A nanobody against the Methanosarcina toxin RelE

The target was the addiction module toxin RelE from Methanosarcina: MTDAYDLIFSDAFISSVKRIQKKDKKLYDSIKHKASEIVNNPYRYKNLRYDMSGLSRVHIGHFVLSFSIDEDTKTVTFEDFEHHDNAY

The starting nanobody, numbered sequentially like the target, was: EVQLQESGGGLVQAGGSLRLSCAASGRLLDWFNFGWFRQAPGKEREFVAEISWDGSSTYYADSVKGRFTISRDNAKNTVYLQMNSLKPEDTAVYYCAARLPGSSRYAYWGQGTQVTVSS

Predicted structure:
């Protein structure tokens, strides 16, 4: 039925972005737009830094958006959004 | 993981009005554009209307402009399609759908509600 990627948000990701929504609307909107781009083409953002963990990472300012791609289920999961000092 | 449930379909006379509702549930619903599509028997599904994630922009197919109005109530997480001046050619199953604004593809779909416009 669906022939594109399904979308999952982890609890950690949701908690982080909701905190940002209260503090920084511009950053919150940037996360929305980046998430939209990722779902449309998950491989366009080639973050090779720690691909051994099975996670892809994209930088938004001083923050890192982490996501995984499951090709068997055609699912993108947004796993975390955190400051780069805590992500590495 | 957005779930969408349409309601409000039914039988209506030509020239009449009907309001469809789409109840959305899930998380981060304010991230999604919502749209209405329709599919008549033997035809391809066609775009009807879309409302942006913040409600600031609406878009309509030419065949429904001036007759249909899309709106959303974020407090109720519900999207509406007000259909006025209905014509027999508006007869179709109407689907609610959701997409992220950066994606050209609607990722979540409701099950549809039948609208039948009698002459």
């Amino acid at each position: 039925m669906t022939d594109a990627y399904d979308l999952i948000f982890s609890d950690a990701f949701i908690s982080s972005v909701k905190r940002i929504q209260k503090k920084d609307k511009k950053l919150y909107d940037s996360i929305k737009h980046k998430a939209s781009e990722i779902v449309n083409n998950p491989y366009r953002y080639k973050n090779l830094r720690y691909d051994m963990s099975g996670l892809s990472r994209v930088h938004i300012g001083h923050f890192v958006l982490s996501f995984s791609i499951d090709e068997d289920t055609k699912t993108v999961t947004f796993e975390d959004f955190e400051h780069h000092d805590n992500a590495y | 993981e957005v779930q969408l449930q349409e309601s409000g379909g039914g039988l209506v006379q030509a020239g009449g009005s009907l309001r469809l509702s789409c109840a959305a549930s899930g998380r981060l619903l304010d991230w999604f554009n919502f749209g209405w599509f329709r599919q008549a028997p033997g035809k391809e599904r066609e775009f009807v209307a879309e409302i942006s994630w913040d409600g600031s922009s609406t878009y309509y197919a030419d065949s429904v402009k001036g007759r249909f109005t899309i709106s959303r109530d974020n407090a109720k997480n519900t999207v509406y399609l007000q259909m006025n001046s209905l014509k027999p050619e508006d007869t179709a199953v109407y689907y609610c759908a959701a997409r992220l604004p950066g994606s050209s593809r609607y990722a979540y779909w409701g099950q549809g509600t039948q609208v039948t416009v009698s002459s």

All structures and binding effects described here were predicted by computation, and none was measured.

When p.Trp31Leu was applied to the binder, predicted binding went down. Trp31, in CDR1, had lain against the target's Phe9, Phe13, Val17, Tyr28, Ile31, Lys32 and Ala35 and hydrogen-bonded to Tyr28. The mutant could not be placed reliably. Leucine was probably too small for this largely hydrophobic surface, and its side chain could form no hydrogen bond.

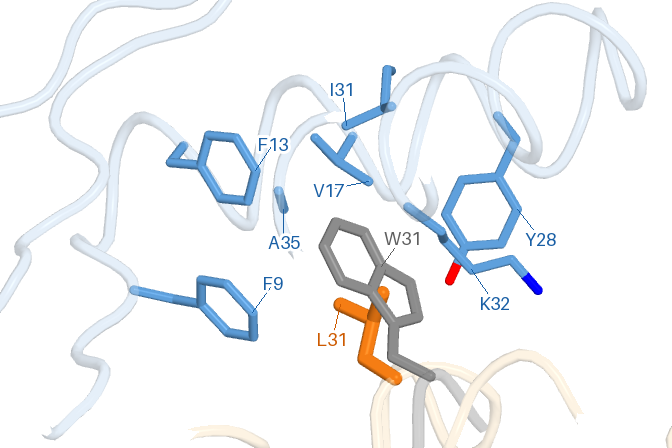
The change p.Trp31Leu, with the old side chain gray, the new one orange and target residues blue, including Phe9, Phe13, Tyr28 and Lys32. Only one of the repeated predictions is pictured each time, with dashes for its possible hydrogen bonds; only those that persist from model to model count as bonds in the text.

On the next prediction, p.Tyr108Phe made binding little different. This CDR3 residue exchanged a hydrogen bond to the backbone of target Leu7 for nonpolar contact with the same residue, while binder Arg105 reached target Asp3. The hydroxyl appeared dispensable, but the starting sequence remained the working design.

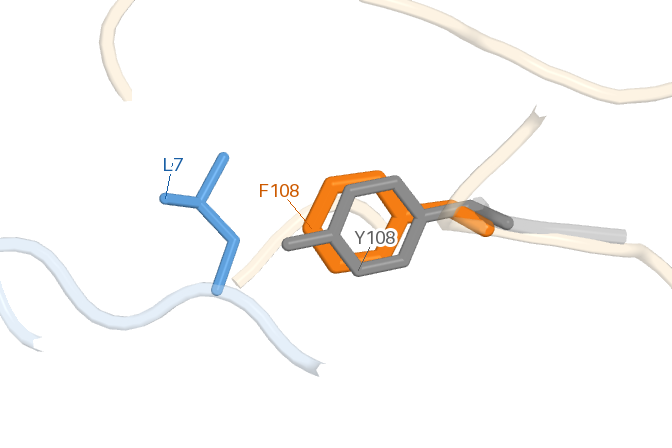
The change p.Tyr108Phe beside target Leu7.

With p.Asp30Gln, p.Trp31Ile and p.Tyr108Leu applied, binding was presumably much reduced. Asp30, in CDR1, had formed a hydrogen bond to target Tyr28, and a salt bridge and backbone hydrogen bond to target Lys32. Glutamine lacked its charge, and the other changes removed aromatic rings. No dependable complex emerged, and the loss could not be assigned to any one change.

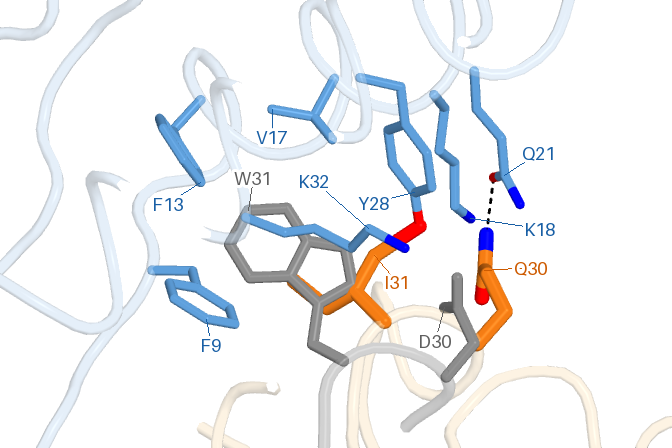
The changes p.Trp31Ile and p.Asp30Gln with target residues including Phe9, Tyr28 and Lys32.

The model suggested that p.Asp30Tyr with p.Pro101Gly left affinity lower than before. Pro101, in CDR3, had only grazed target Ser36. The mutant's position on the target was uncertain, but tyrosine could not preserve the salt bridge, and glycine may have loosened the loop.

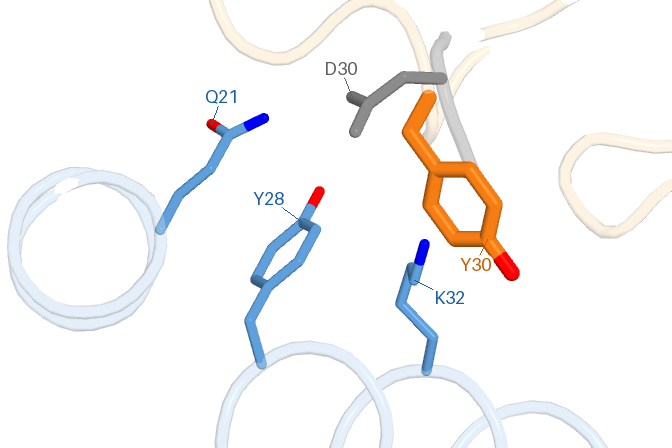
The change p.Asp30Tyr with target Gln21, Tyr28 and Lys32.

When p.Trp53Tyr was introduced in CDR2, predicted binding stayed roughly flat. Tyrosine rested against target Lys32 as tryptophan had, suggesting that a smaller ring could cover the lysine's hydrocarbon stem.

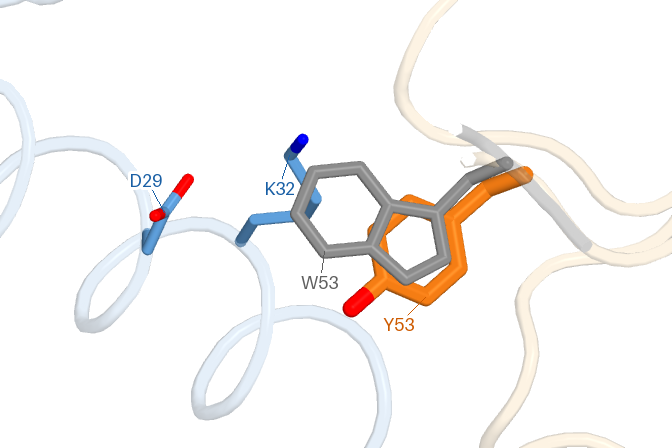
The change p.Trp53Tyr with target Asp29 and Lys32.

By prediction, p.Trp53Phe likewise made no appreciable difference. Phenylalanine kept the contact with target Lys32, so a polar group on the ring seemed unnecessary. The working design retained Trp53.

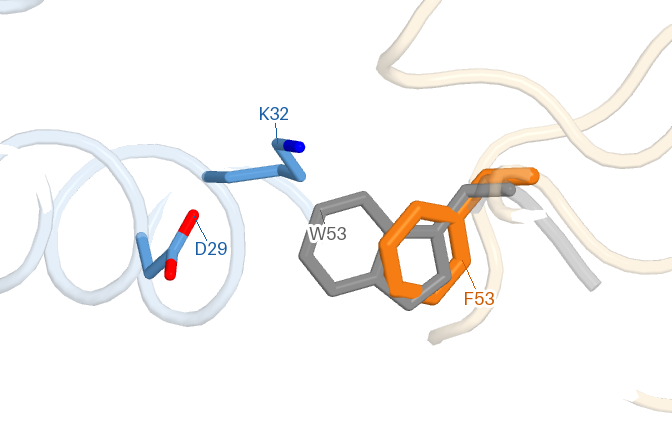
The change p.Trp53Phe with target Asp29 and Lys32.

With p.Trp31Val and p.Leu100Arg in place, expected binding fell sharply. Leu100, in CDR3, had leaned on the target's Leu7, Ser36 and Val39. The mutant found no reliable placement, plausibly because it both stripped out the large CDR1 ring and brought a charge to a mostly nonpolar patch.

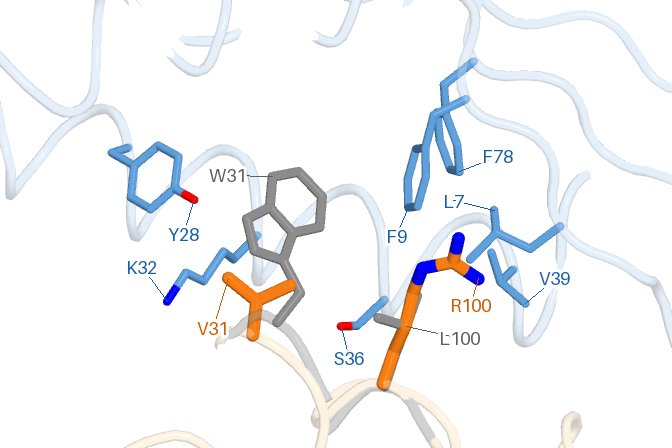
The changes p.Trp31Val and p.Leu100Arg, superimposed on the earlier design's pose, with target residues including Leu7, Phe9, Tyr28 and Val39.

The model indicated that p.Phe32Tyr with p.Pro101Leu raised affinity. In CDR1, Phe32 had contacted target Leu7 and Phe9, whereas Tyr32 only brushed Phe9. Leu101, however, settled against target Lys32 and Ser36, where proline had made scant contact. That added packing was the likelier benefit, although neither change was tested alone. Both entered the working design.

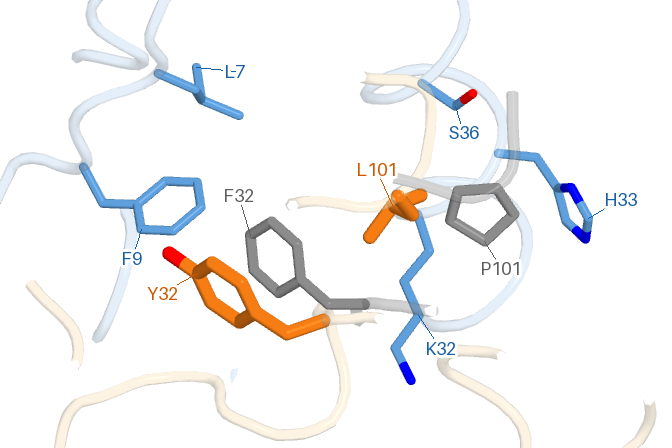
The changes p.Pro101Leu and p.Phe32Tyr with target Leu7, Phe9, Lys32, His33 and Ser36.

When p.Asp30Tyr was combined with the reversion p.Tyr32Phe, predicted binding dropped steeply. The reversion affected only a light contact with target Phe9, whereas Asp30 had been bonded to target Tyr28 and Lys32. Losing the aspartate seemed the more probable cause, though no trustworthy complex was available to confirm it.

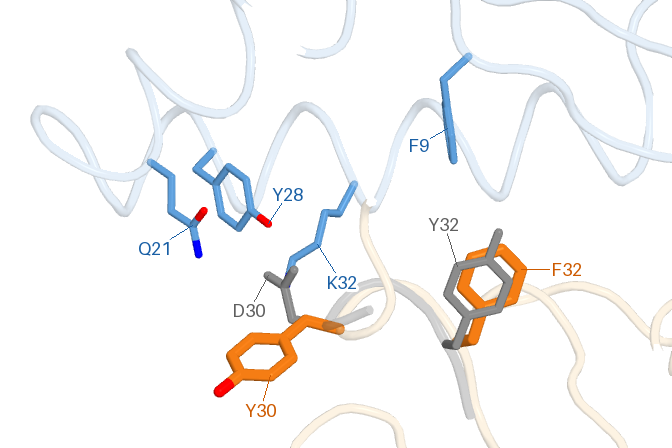
The changes p.Asp30Tyr and p.Tyr32Phe with target Phe9, Gln21, Tyr28 and Lys32.

As computed, p.Leu28Phe, p.Trp31Phe and p.Leu100Phe together made binding weaker. Phe28, in CDR1, spread beyond target Phe9 and Val17 to Phe13, Ile14, Lys18 and Tyr28, and Phe100 added target Ala35 and Val39. Phe31, however, lost the hydrogen bond to target Tyr28 and contact with Phe13, Ile31 and Ala35. Binder Arg27 lost its salt bridge to target Asp11 and lay near the like-charged Lys18, while binder Asp30 and Leu101 each gave up an interaction with target Lys32. The new packing apparently could not repay these losses.

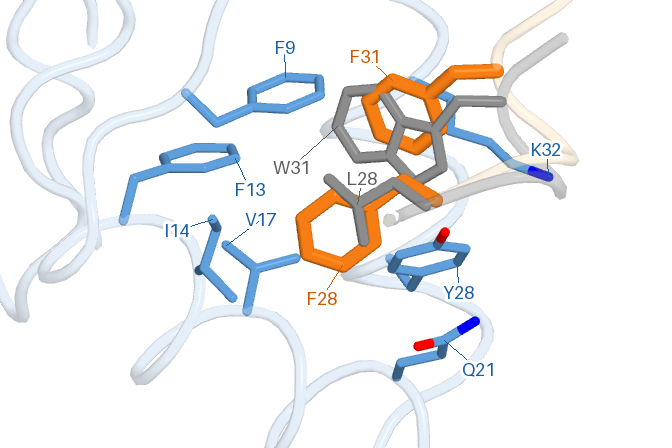
The changes p.Trp31Phe and p.Leu28Phe with target residues including Phe9, Phe13, Val17 and Tyr28.

With p.Ser56Gly, p.Ser103Thr and p.Ser104Thr applied, binding was presumably enhanced. In CDR3, Thr103 rested against target Val39, which serine had merely skimmed, perhaps thanks to its extra methyl group. Residue 104 still only grazed target Ala4, and residue 56, in CDR2, had no lasting contact before or after. All three changes were carried forward, their separate contributions unresolved.

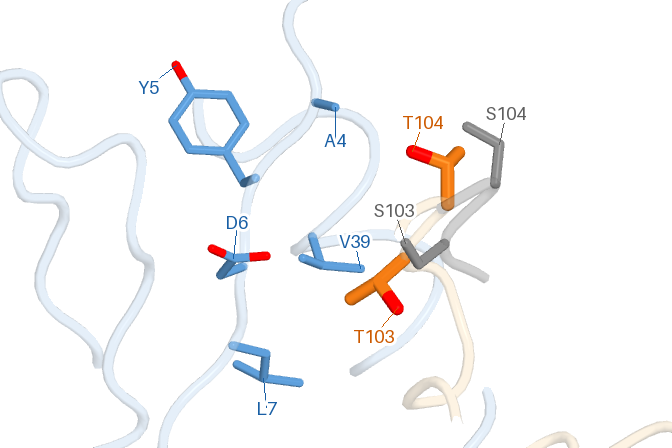
The changes p.Ser103Thr and p.Ser104Thr with target Ala4, Tyr5, Asp6, Leu7 and Val39.

The model suggested that p.Arg27Lys, p.Asp30Glu and p.Leu100Arg left affinity far lower. Arg27, in CDR1, had paired with target Asp11 and lain against Ile14, while binder Leu100 had covered target Leu7 and Phe9. The mutant could not be positioned with confidence. Its CDR1 changes preserved charge but may have spoiled the salt-bridge geometry, and Arg100 again put a charge at a hydrophobic site.

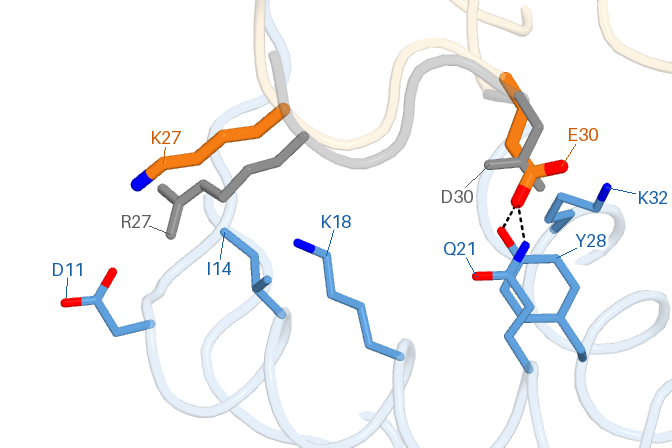
The changes p.Asp30Glu and p.Arg27Lys with target residues including Asp11, Ile14, Tyr28 and Lys32.

When p.Asp30Tyr and p.Leu100Val were applied, predicted binding declined greatly. Tyr30 made only glancing contact with target Gln21 and Lys32, and the aspartate's salt bridge and hydrogen bonds were gone. The shorter Val100 kept target Leu7 but no longer reached Phe9. Both losses probably mattered.

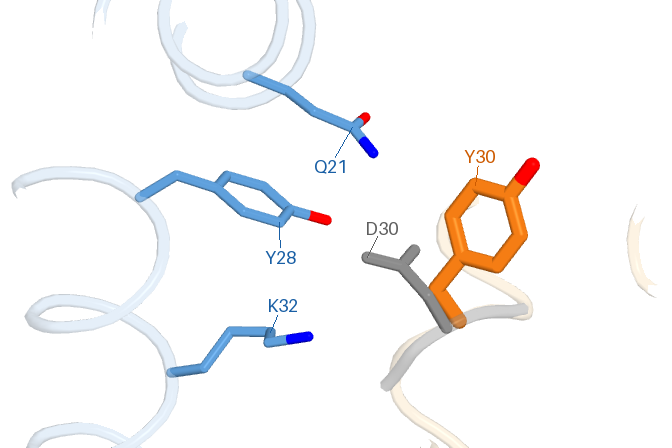
The change p.Asp30Tyr with target Gln21, Tyr28 and Lys32.

On the following prediction, p.Arg27Lys, p.Leu100Tyr and p.Gly102Leu weakened binding. Lys27 kept target Ile14 but lost the salt bridge to Asp11 and approached the positive Lys18. Tyr100 retained target Leu7 and traded Phe9 for Ala35, Ser36 and Val39. Leu102 pressed on target Ser36, which glycine had touched lightly. The extra CDR3 bulk apparently did not offset the poorer electrostatics.

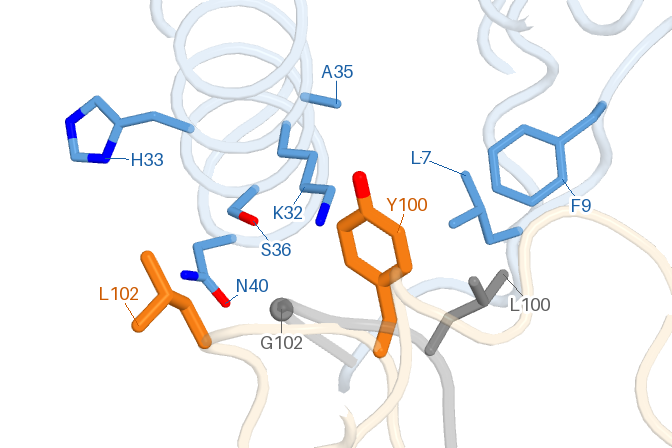
The changes p.Leu100Tyr and p.Gly102Leu with target residues including Leu7, Phe9, Ala35 and Ser36.

With p.Arg27Lys alone, expected binding was reduced. Lysine still met target Ile14, but the salt bridge to Asp11 disappeared, as did the contact between binder Leu101 and target Lys32. Positive charge was therefore not enough, and arginine's longer reach and broad guanidinium group probably suited the aspartate better.

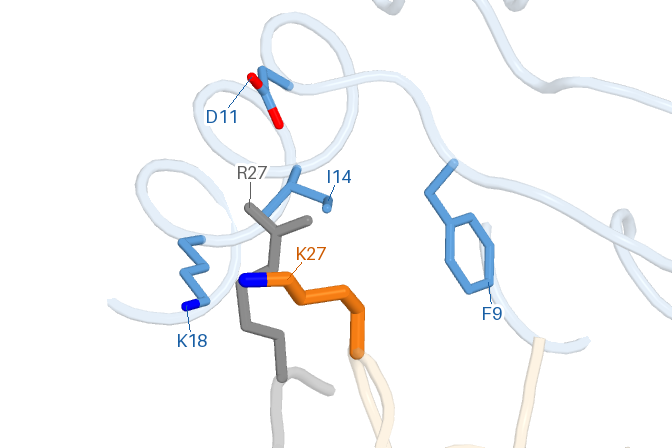
The change p.Arg27Lys with target Phe9, Asp11, Ile14 and Lys18.

The model indicated that p.Leu29Ile left affinity higher than before. Neither side chain at this CDR1 position held a persistent contact with the target, so contacts did not explain the gain. An effect on loop shape was one possibility. The change joined the working design.

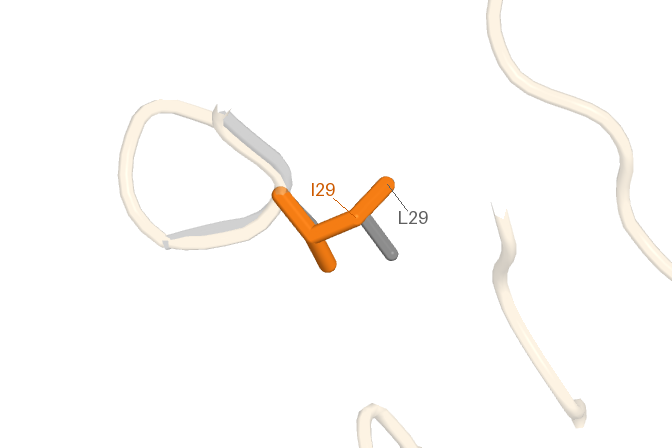
The change p.Leu29Ile, with no target residue near enough to be drawn.

When p.Thr103Lys and p.Arg105Lys were applied, predicted binding stayed about level. Thr103, by then against target Asp6 and Leu7, gave way to a lysine that contacted Asp3 and hydrogen-bonded to the Tyr5 backbone. Binder Lys105 and Thr104 formed hydrogen bonds to target Asp3. Binder Trp31 gained target Ala35, but both it and Leu28 lost target Val17. Gains and losses seemed to cancel, and the changes were not kept.

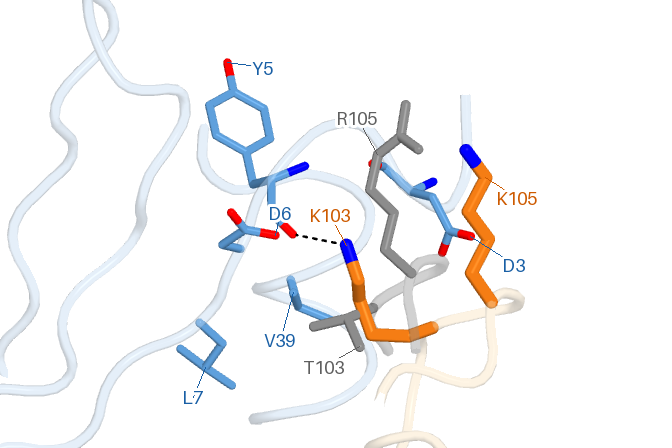
The changes p.Thr103Lys and p.Arg105Lys with target Asp3, Tyr5, Asp6, Leu7 and Val39.

The best design overall carried p.Leu29Ile, p.Phe32Tyr, p.Ser56Gly, p.Pro101Leu, p.Ser103Thr and p.Ser104Thr. It was predicted to bind far better than the starting nanobody, with moderate confidence in its interface.

Its sequence was: EVQLQESGGGLVQAGGSLRLSCAASGRLIDWYNFGWFRQAPGKEREFVAEISWDGGSTYYADSVKGRFTISRDNAKNTVYLQMNSLKPEDTAVYYCAARLLGTTRYAYWGQGTQVTVSS

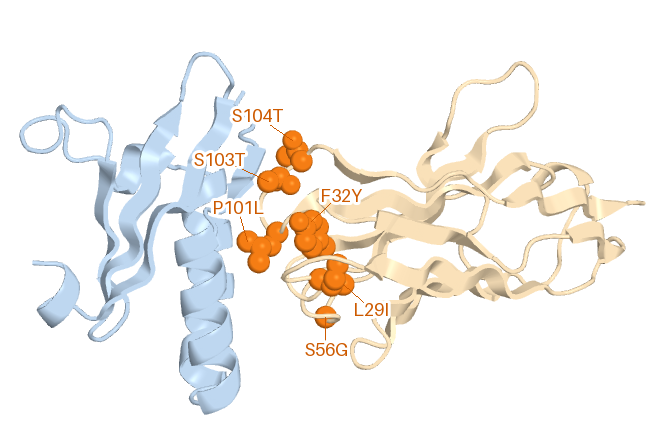
The final complex, with the target pale blue, the binder pale orange and side chains differing from the start as orange spheres.

The predictions favored a binder anchored through CDR1. They preferred tryptophan at position 31, covering the target's hydrophobic surface around Phe9, Phe13 and Ile31 and bonding to Tyr28. Beside it they favored Arg27 paired with target Asp11, Asp30 engaging target Tyr28 and Lys32, and Leu28 against target Phe9, Ile14 and Val17. In CDR3 they favored moderately sized, uncharged side chains: Leu100 against target Leu7 and Phe9, Leu101 against target Lys32, Ala35 and Ser36, and Thr103 near target Asp6 and Leu7. Binder position 53 accepted each aromatic ring tried, position 108 did not need its hydroxyl, and isoleucine was preferred at 29 without touching the target.

The predictions argued against a smaller side chain at binder position 31 and against lysine at 27. Every mutant that replaced Asp30 or Leu100 also fared worse, although those changes, like the replacement of Leu28, were only tested alongside others. Added bulk or new contacts brought no predicted gain where the established CDR1 interactions were given up.